# Changing an antibody Fv against a DUF2007 domain-containing protein

Our target is a DUF2007 domain-containing protein from Weeksellaceae.

Target sequence: MKNPVPVFESESEKEIITVKALLEDAGIAVTDSGADHPKEDNGLASLFVDLPDEARAFKIIDAWLQENESE

Starting Fv, numbered sequentially along each chain: VH: QVQLVQSGAEVKKPGSSVKVSCKASGGTSSSYYIGWVRQAPGQGLEWVGSVYPKYGIANYARKFQGRVTITADKSSNIAYMELTSLRFEDTAVYYCARSHPGERSYIVGKSERILGVWGQGTTVTVSS VL: QSALTQPPSASGSPGQSVTISCTGTYNDDDSLEGVSWYQQHAGKVPKLMIFEVNKRPSGVPDRFSGSKSGNTASLTVSGLQAEDEADYYCSSYDFDEHELVFGGGTKLTVL

This is the structural model for those sequences.
């Protein structure tokens, strides 16, 4: 990952796993903070994508959040 | 309530460097960006760049790439903007601003684009 | 360049409504989704008035409203008051250059 940027943060391991899978299923390479950046500041884990994938990642995450809220 | 206090005014010669500080106080959240915006006399707002202090990740406007370094010391809640090889056209007020979380706080990168609380500004004058 | 074009000036009388436009160079459904508006009184620091097209931060009166249609975002100030006299800037993210862009600013005069 050449230029990593954060796109999603959550206290929920289930949400991190779910969103990571959604992004990877769309062909976006994802790194989480659990592997390289321990969650020690505010209890939030982070997902990172390469900068060129940022806009696509936001659209996917936003759609996922909207779908869950409508139920 | 969040407050941003910036370092004092500076007078610099062409070719030198300036480093402006921005201290955040009052807030409890650590998931925010600090953005930097400048305004030349009688001119509009111009984005310089930002930093995500949690991970030290910075983003710079293309115009400043290679001359600007934006950093943060998370333990002290101080962000810095250093601009090198100063020119007369770098004369401006330099503001820091803390990101507003937006509607969806889980989508971290979007907040970089929303400048919520602003510092008082630091006047940098480049003069020979 | 990913310019945001604003009229250099706008005016209205007390109690009227004024709309300030912000036009991007891209005709894309997503180009202005993250538009913010900032108010700056002479000699003062900017203040966030609108984010994400039409959302108001706490403390901003509801006479300030935002909208967009196509490649143009709009800030509407209704019930115009003397204290609304200020410069107004739109901002949006340039996805190609990965940077935040401001419009040139609009000076609002209250007659």
């Amino acid at each position: 990952m050449k230029n990593p940027v954060p796109v999603f943060e959550s206290e929920s391991e289930k949400e991190i796993i779910t969103v990571k899978a959604l992004l990877e299923d769309a062909g976006i390479a994802v790194t989480d903070s659990g592997a390289d950046h321990p969650k020690e500041d505010n209890g939030l884990a982070s997902l990172f994508v390469d900068l060129p994938d940022e806009a696509r990642a936001f659209k996917i995450i936003d759609a996922w959040l909207q779908e869950n809220e409508s139920e | 309530q969040v407050q941003l206090v910036q370092s004092g005014a500076e007078v610099k010669k062409p070719g030198s460097s300036v480093k402006v500080s921005c201290k955040a106080s009052g807030g409890t959240s650590s998931s925010y960006y600090i953005g930097w915006v400048r305004q030349a006399p009688g001119q509009g707002l111009e984005w310089v760049g930002s930093v995500y202090p949690k991970y030290g990740i910075a983003n710079y406007a293309r115009k400043f790439q290679g001359r600007v370094t934006i950093t943060a010391d998370k333990s002290s809640n101080i962000a810095y903007m250093e601009l090198t090889s100063l020119r007369f056209e770098d004369t401006a007020v330099y503001y820091c601003a803390r990101s507003h979380p937006g509607e969806r706080s889980y989508i971290v990168g979007k907040s970089e684009r929303i400048l919520g609380v602003w510092g008082q500004g630091t006047t940098v004058t480049v003069s020979s | 360049q990913s310019a945001l074009t604003q009229p250099p000036s706008a005016s209205g009388s007390p109690g009227q409504s004024v709309t300030i436009s912000c036009t991007g160079t891209y005709n894309d459904d997503d180009s202005l989704e993250g538009v913010s508006w900032y108010q700056q009184h002479a000699g003062k620091v900017p203040k966030l008035m609108i984010f994400e097209v039409n959302k108001r931060p706490s403390g901003v009166p509801d006479r300030f409203s935002g909208s967009k249609s196509g490649n143009t975002a709009s800030l509407t100030v209704s019930g115009l008051q003397a204290e609304d006299e200020a410069d107004y800037y739109c901002s949006s993210y340039d996805f190609d250059e990965h940077e935040l862009v401001f419009g040139g600013g609009t000076k609002l005069t209250v007659l």

Every structure and binding outcome here is a computer prediction rather than a measurement.

## Heavy Y55→D + Y106→D

We begin with heavy Y55→D + Y106→D, and the modelled interface deteriorates. In the starting design, our first reference, heavy Y55 lies against target H37, S46 and F48 and hydrogen-bonds to S46. Heavy Y106 covers target F8 and pairs backbones with E9. The variant has no reliable placement, perhaps because carboxylates suit this partly greasy, acid-rich surface poorly.

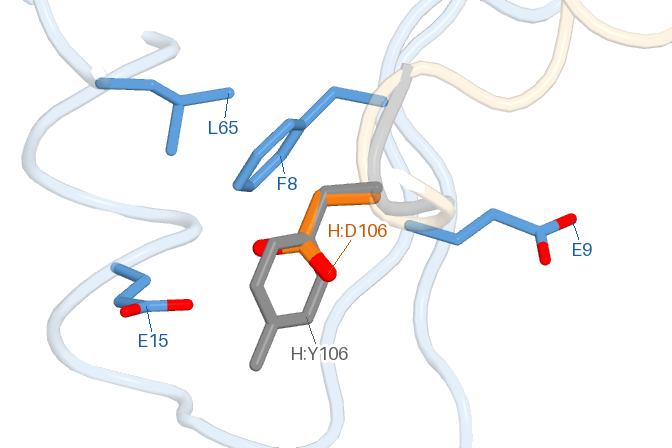
Heavy Y106→D with target F8, E9, E15 and L65, showing the old side chain in gray, the new in orange and the target in blue. Throughout, dashed lines are the polar contacts of just the one model drawn; the text goes by what most predictions agree on, which may be fewer bonds.

## Heavy K54→R + I107→M + K110→M

With heavy K54→R + I107→M + K110→M, computed binding goes up. Heavy R54 keeps the lysine's salt bridge to target E9 and rests against L44. Heavy M107 meets the same helical residues as the isoleucine, target F58, I61, D62 and L65. Heavy M110 stays on target F58, where an uncharged chain may be more comfortable. We cannot divide the credit, and all three changes enter the reference.

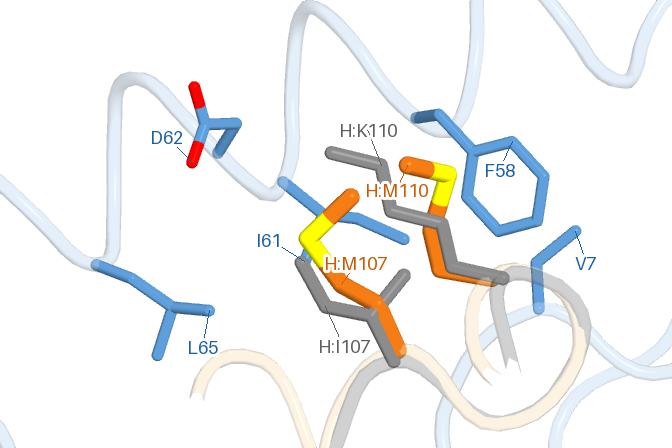
Heavy I107→M + K110→M with target F58, I61, D62 and L65.

## Heavy G109→F + light H98→Y

Heavy G109→F + light H98→Y is expected to reduce affinity. Where glycine only grazed the target, phenylalanine covers P6 through E9 and F58, while light Y98 adds target P52 to L51. But heavy Y106 loses its backbone bond to target E9, and heavy M107 leaves F58 and I61. The new bulk may be displacing its neighbours.

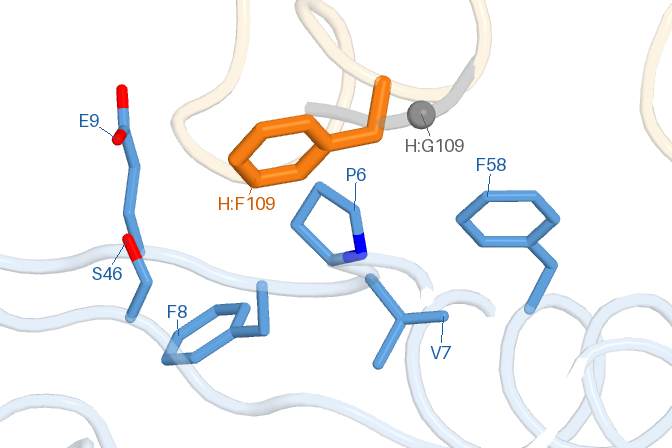
Heavy G109→F with target P6, V7, F8, E9 and F58.

## Heavy Y106→I

Now take heavy Y106→I alone: the modelled interface improves. Both residues touch target F8 and L65 and bond to the E9 backbone, so the contacts don't explain the gain. Possibly a β-branched residue favors the extended shape that backbone pairing needs. Heavy I106 joins the reference.

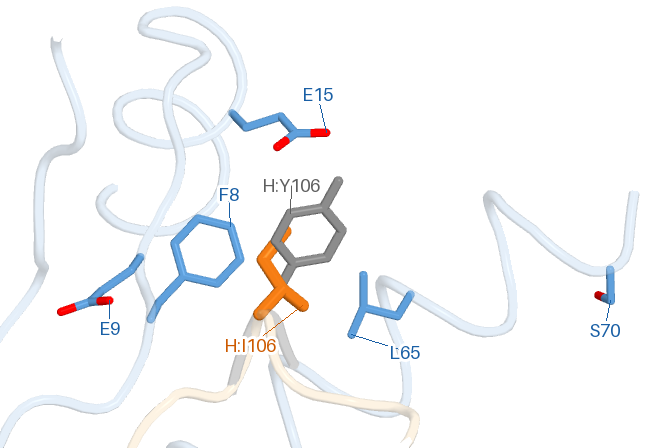
Heavy Y106→I with target F8, E9 and L65.

## Heavy R54→K + M110→K

Heavy R54→K + M110→K restores the original lysines, and computed binding goes down. In the current reference, heavy R54 bridges target E9 and D41 and hydrogen-bonds to S46 and the L44 backbone. Lysine keeps only E9, while heavy 110 touches target F58 either way. Arginine's broader hydrogen-bonding head is a plausible explanation, though this pair doesn't isolate it.

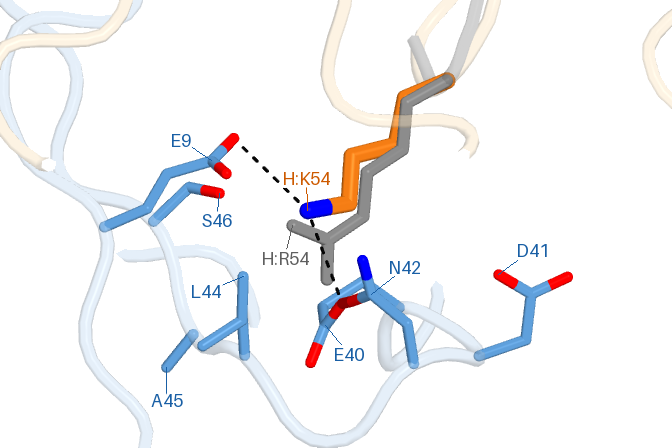
Heavy R54→K with target E9, D41, L44 and S46.

## Heavy R54→W + Y55→R + light S31→T

Under heavy R54→W + Y55→R + light S31→T, the modelled interface deteriorates sharply. Tryptophan leans on target H37 and D41 but replaces none of heavy R54's polar bonds. Heavy R55 keeps target F48 while giving up S33, H37 and S46. Light 31, already marginal at target D62, loses touch. The damage probably lies in the heavy pair.

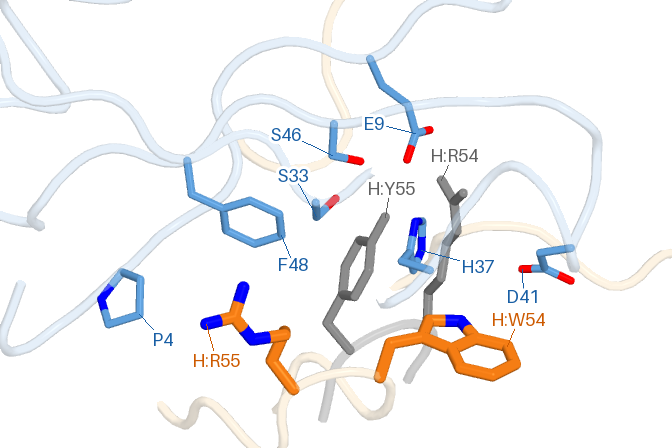
Heavy R54→W + Y55→R with target E9, H37, D41, S46 and F48.

## Heavy I106→W + M110→V + light S31→N

Computed binding falls with heavy I106→W + M110→V + light S31→N. Heavy W106 keeps the isoleucine's contacts and adds target I61, but the shorter heavy V110 hardly reaches F58. Light N31 finds no lasting partner, and light L32 also leaves target F58. Thinner cover over that ring may outweigh what tryptophan adds.

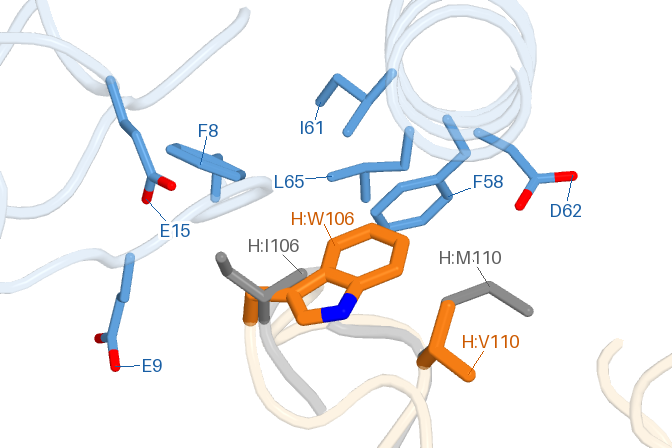
Heavy I106→W + M110→V with target F8, F58, I61 and L65.

## Heavy R54→I + Y55→F + I106→L

We expect heavy R54→I + Y55→F + I106→L to reduce affinity. Heavy I54 merely brushes target H37 and N42, with the salt bridges gone. Heavy F55 keeps target S33, H37 and F48 but has no hydroxyl for S46, and heavy L106 lets go of L65. Each change gives something up, so we cannot single one out.

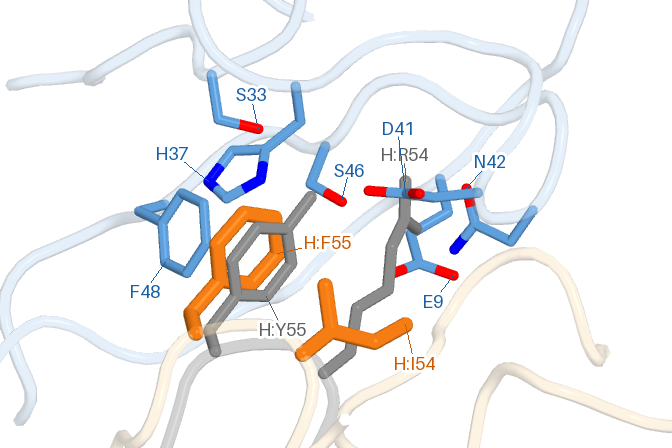
Heavy Y55→F + R54→I with target E9, H37, D41, S46 and F48.

## Heavy Y55→D + I106→Y + light D29→E

For heavy Y55→D + I106→Y + light D29→E, computed binding drops steeply. The complex is too uncertain to read new contacts from. Earlier references accommodated heavy Y106, and light D29 only skimmed target A55 and K59. Suspicion therefore falls on heavy D55, which again removes the ring from target H37 and F48.

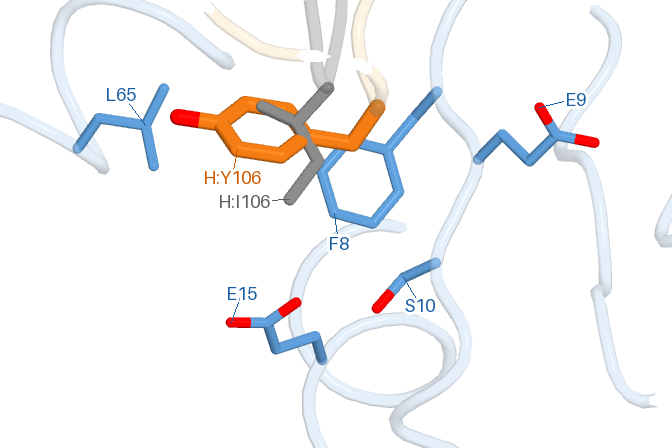
Heavy I106→Y with target F8, E9 and L65.

## Heavy Y33→F

Removing a hydroxyl through heavy Y33→F makes the modelled interface deteriorate. Either ring sits at the fringe of target P6, so the contacts offer no explanation. The hydroxyl might help organize the antibody's own loops.

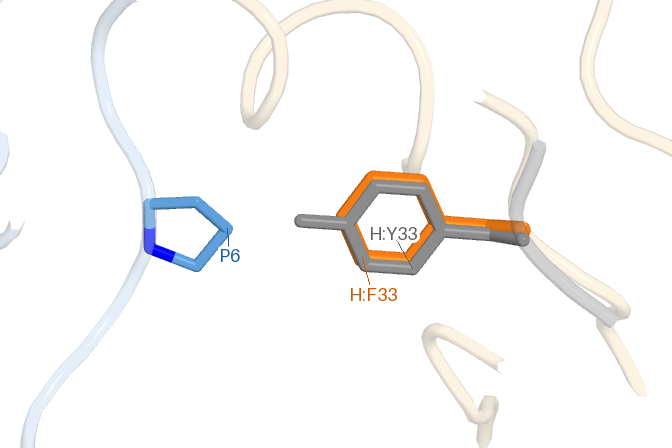
Heavy Y33→F with target P6.

## Heavy R54→A

Heavy R54→A is expected to reduce affinity greatly. Alanine reaches none of the arginine's partners, target E9, D41, L44 and S46, and nearby heavy Y52 no longer rests against E9. Here we finally see position 54 in isolation, and the result suggests that this polar network is an anchor.

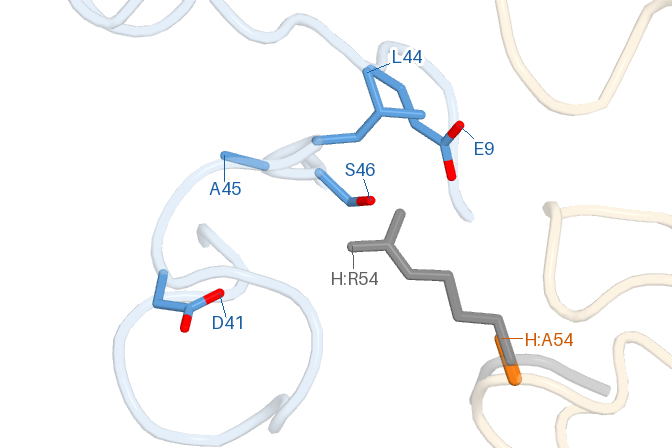
Heavy R54→A with target E9, D41, L44 and S46.

## Heavy R104→N + V108→H + light F95→L

With heavy R104→N + V108→H + light F95→L, computed binding goes far down. Heavy 104 trades its salt bridge with target D62 for a hydrogen bond to E69. Heavy 108 leaves target P6 and E9, and light 95 retreats from A55. Heavy I106 also loses its backbone bond to target E9, suggesting that the heavy CDR3 loop has been unseated.

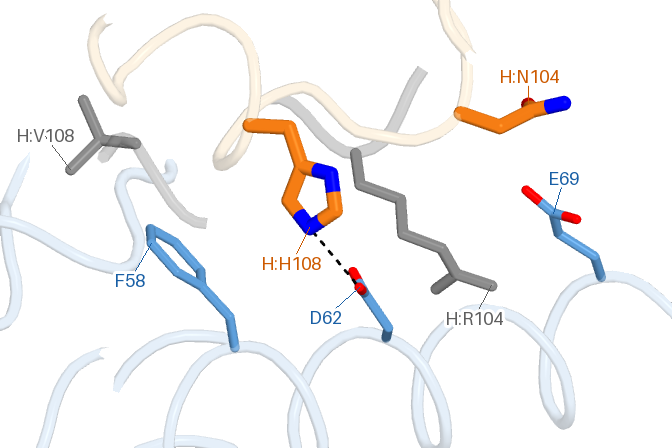
Heavy V108→H + R104→N with target F58, D62 and E69, the old binder overlaid on the new pose.

## Heavy Y33→S + Y52→P

Make heavy Y33→S + Y52→P, and the modelled interface deteriorates severely. Heavy Y52 had covered target P6 and E9 and hydrogen-bonded to E9, with heavy Y33 at the edge of P6. No trustworthy arrangement emerges without them. Proline may also distort the loop carrying heavy R54 and Y55.

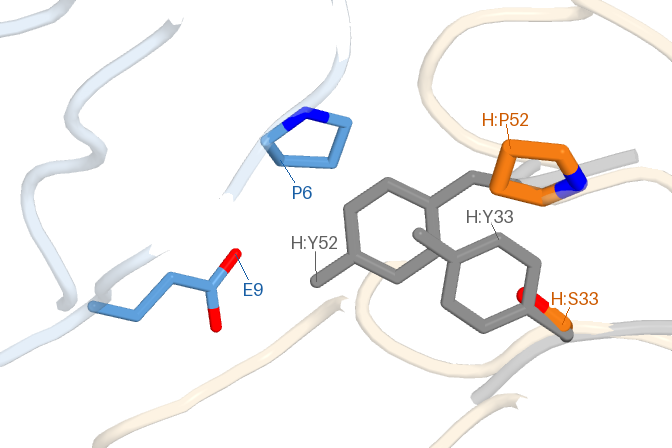
Heavy Y52→P + Y33→S with target P6 and E9.

## Heavy Y55→F + R104→Q + light F95→L

Heavy Y55→F + R104→Q + light F95→L lowers computed binding. Heavy F55 stays on target F48 but loses H37 and the hydrogen bond to S46. Neutral heavy Q104 gives up target D62 and finds no replacement. Light L95 still meets target A55, so the lost polar bonds seem the likelier cause.

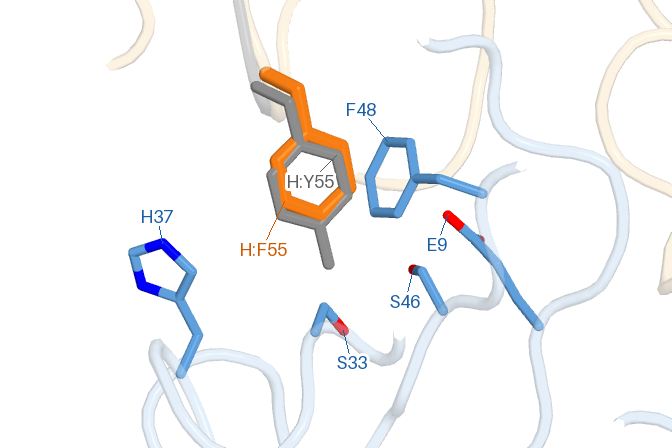
Heavy Y55→F with target S33, H37, S46 and F48.

## Heavy V108→L + light Y93→R

The pair heavy V108→L + light Y93→R is expected to reduce affinity substantially. Leucine keeps the valine's partners, target P6 and E9, and light R93 turns a hydrogen bond with target E54 into a salt bridge. These contacts don't account for so large a loss. Leucine may fit awkwardly, or the light tyrosine's ring may support the surrounding loops.

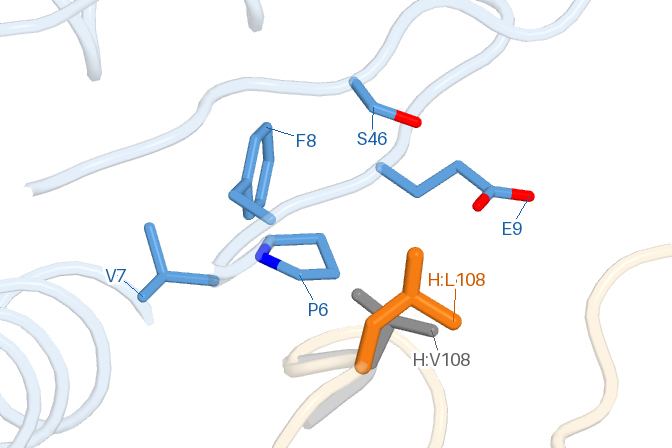
Heavy V108→L with target P6, F8 and E9.

## Heavy I106→K + E112→K

With heavy I106→K + E112→K, computed binding goes up strongly. Heavy K106 gives up target L65 but keeps F8 and the E9 backbone bond, and adds a salt bridge to E15. Heavy E112 sat near the like charge of target E54, and lysine turns that into a salt bridge. Elsewhere, heavy K74 now pairs with target D41. Better charge matching is the likely reason, though neither change is tested alone. Both are carried forward.

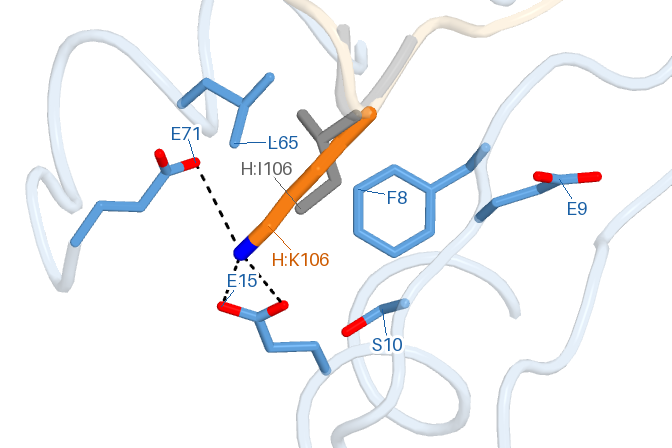
Heavy I106→K with target F8, E9, E15 and L65.

## Heavy K54→R + Y106→K + I107→M + K110→M + E112→K

That last variant is our best overall, with the light chain unchanged. Its interface is confidently modelled, and its predicted binding is far better than at the start.

Final sequence: VH: QVQLVQSGAEVKKPGSSVKVSCKASGGTSSSYYIGWVRQAPGQGLEWVGSVYPRYGIANYARKFQGRVTITADKSSNIAYMELTSLRFEDTAVYYCARSHPGERSKMVGMSKRILGVWGQGTTVTVSS VL: QSALTQPPSASGSPGQSVTISCTGTYNDDDSLEGVSWYQQHAGKVPKLMIFEVNKRPSGVPDRFSGSKSGNTASLTVSGLQAEDEADYYCSSYDFDEHELVFGGGTKLTVL

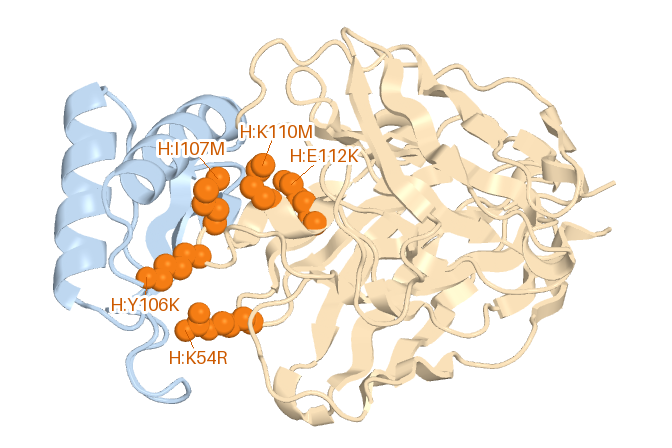
The final complex, with the target pale blue, the binder pale orange and side chains that differ from the start as orange spheres.

So what does this target want? The predictions favor positive charges placed beside its acids. The clearest case is heavy R54 at target E9 and D41. Heavy K106 at target E15 and heavy K112 at E54 are supported as a pair, and heavy R104 at D62 appears worth keeping.

They also favor tyrosines at heavy 33 and 52 around target P6, at heavy 55 against S46 and F48, and at light 93 beside E54. The target helix around F58 appears to suit flexible, nonpolar heavy M107 and M110, with light F95 alongside. Compact heavy V108 and G109 seem to let the loop pair backbones with the target strand from P6 to E9.

The predictions argue against aspartate at heavy 55, proline at heavy 52, extra bulk at heavy 108 or 109, and replacing heavy R54, although only the last is tested alone. They favor new contacts that leave the backbone pairing and polar anchors intact, and an added salt bridge is no guarantee of a better modelled interface.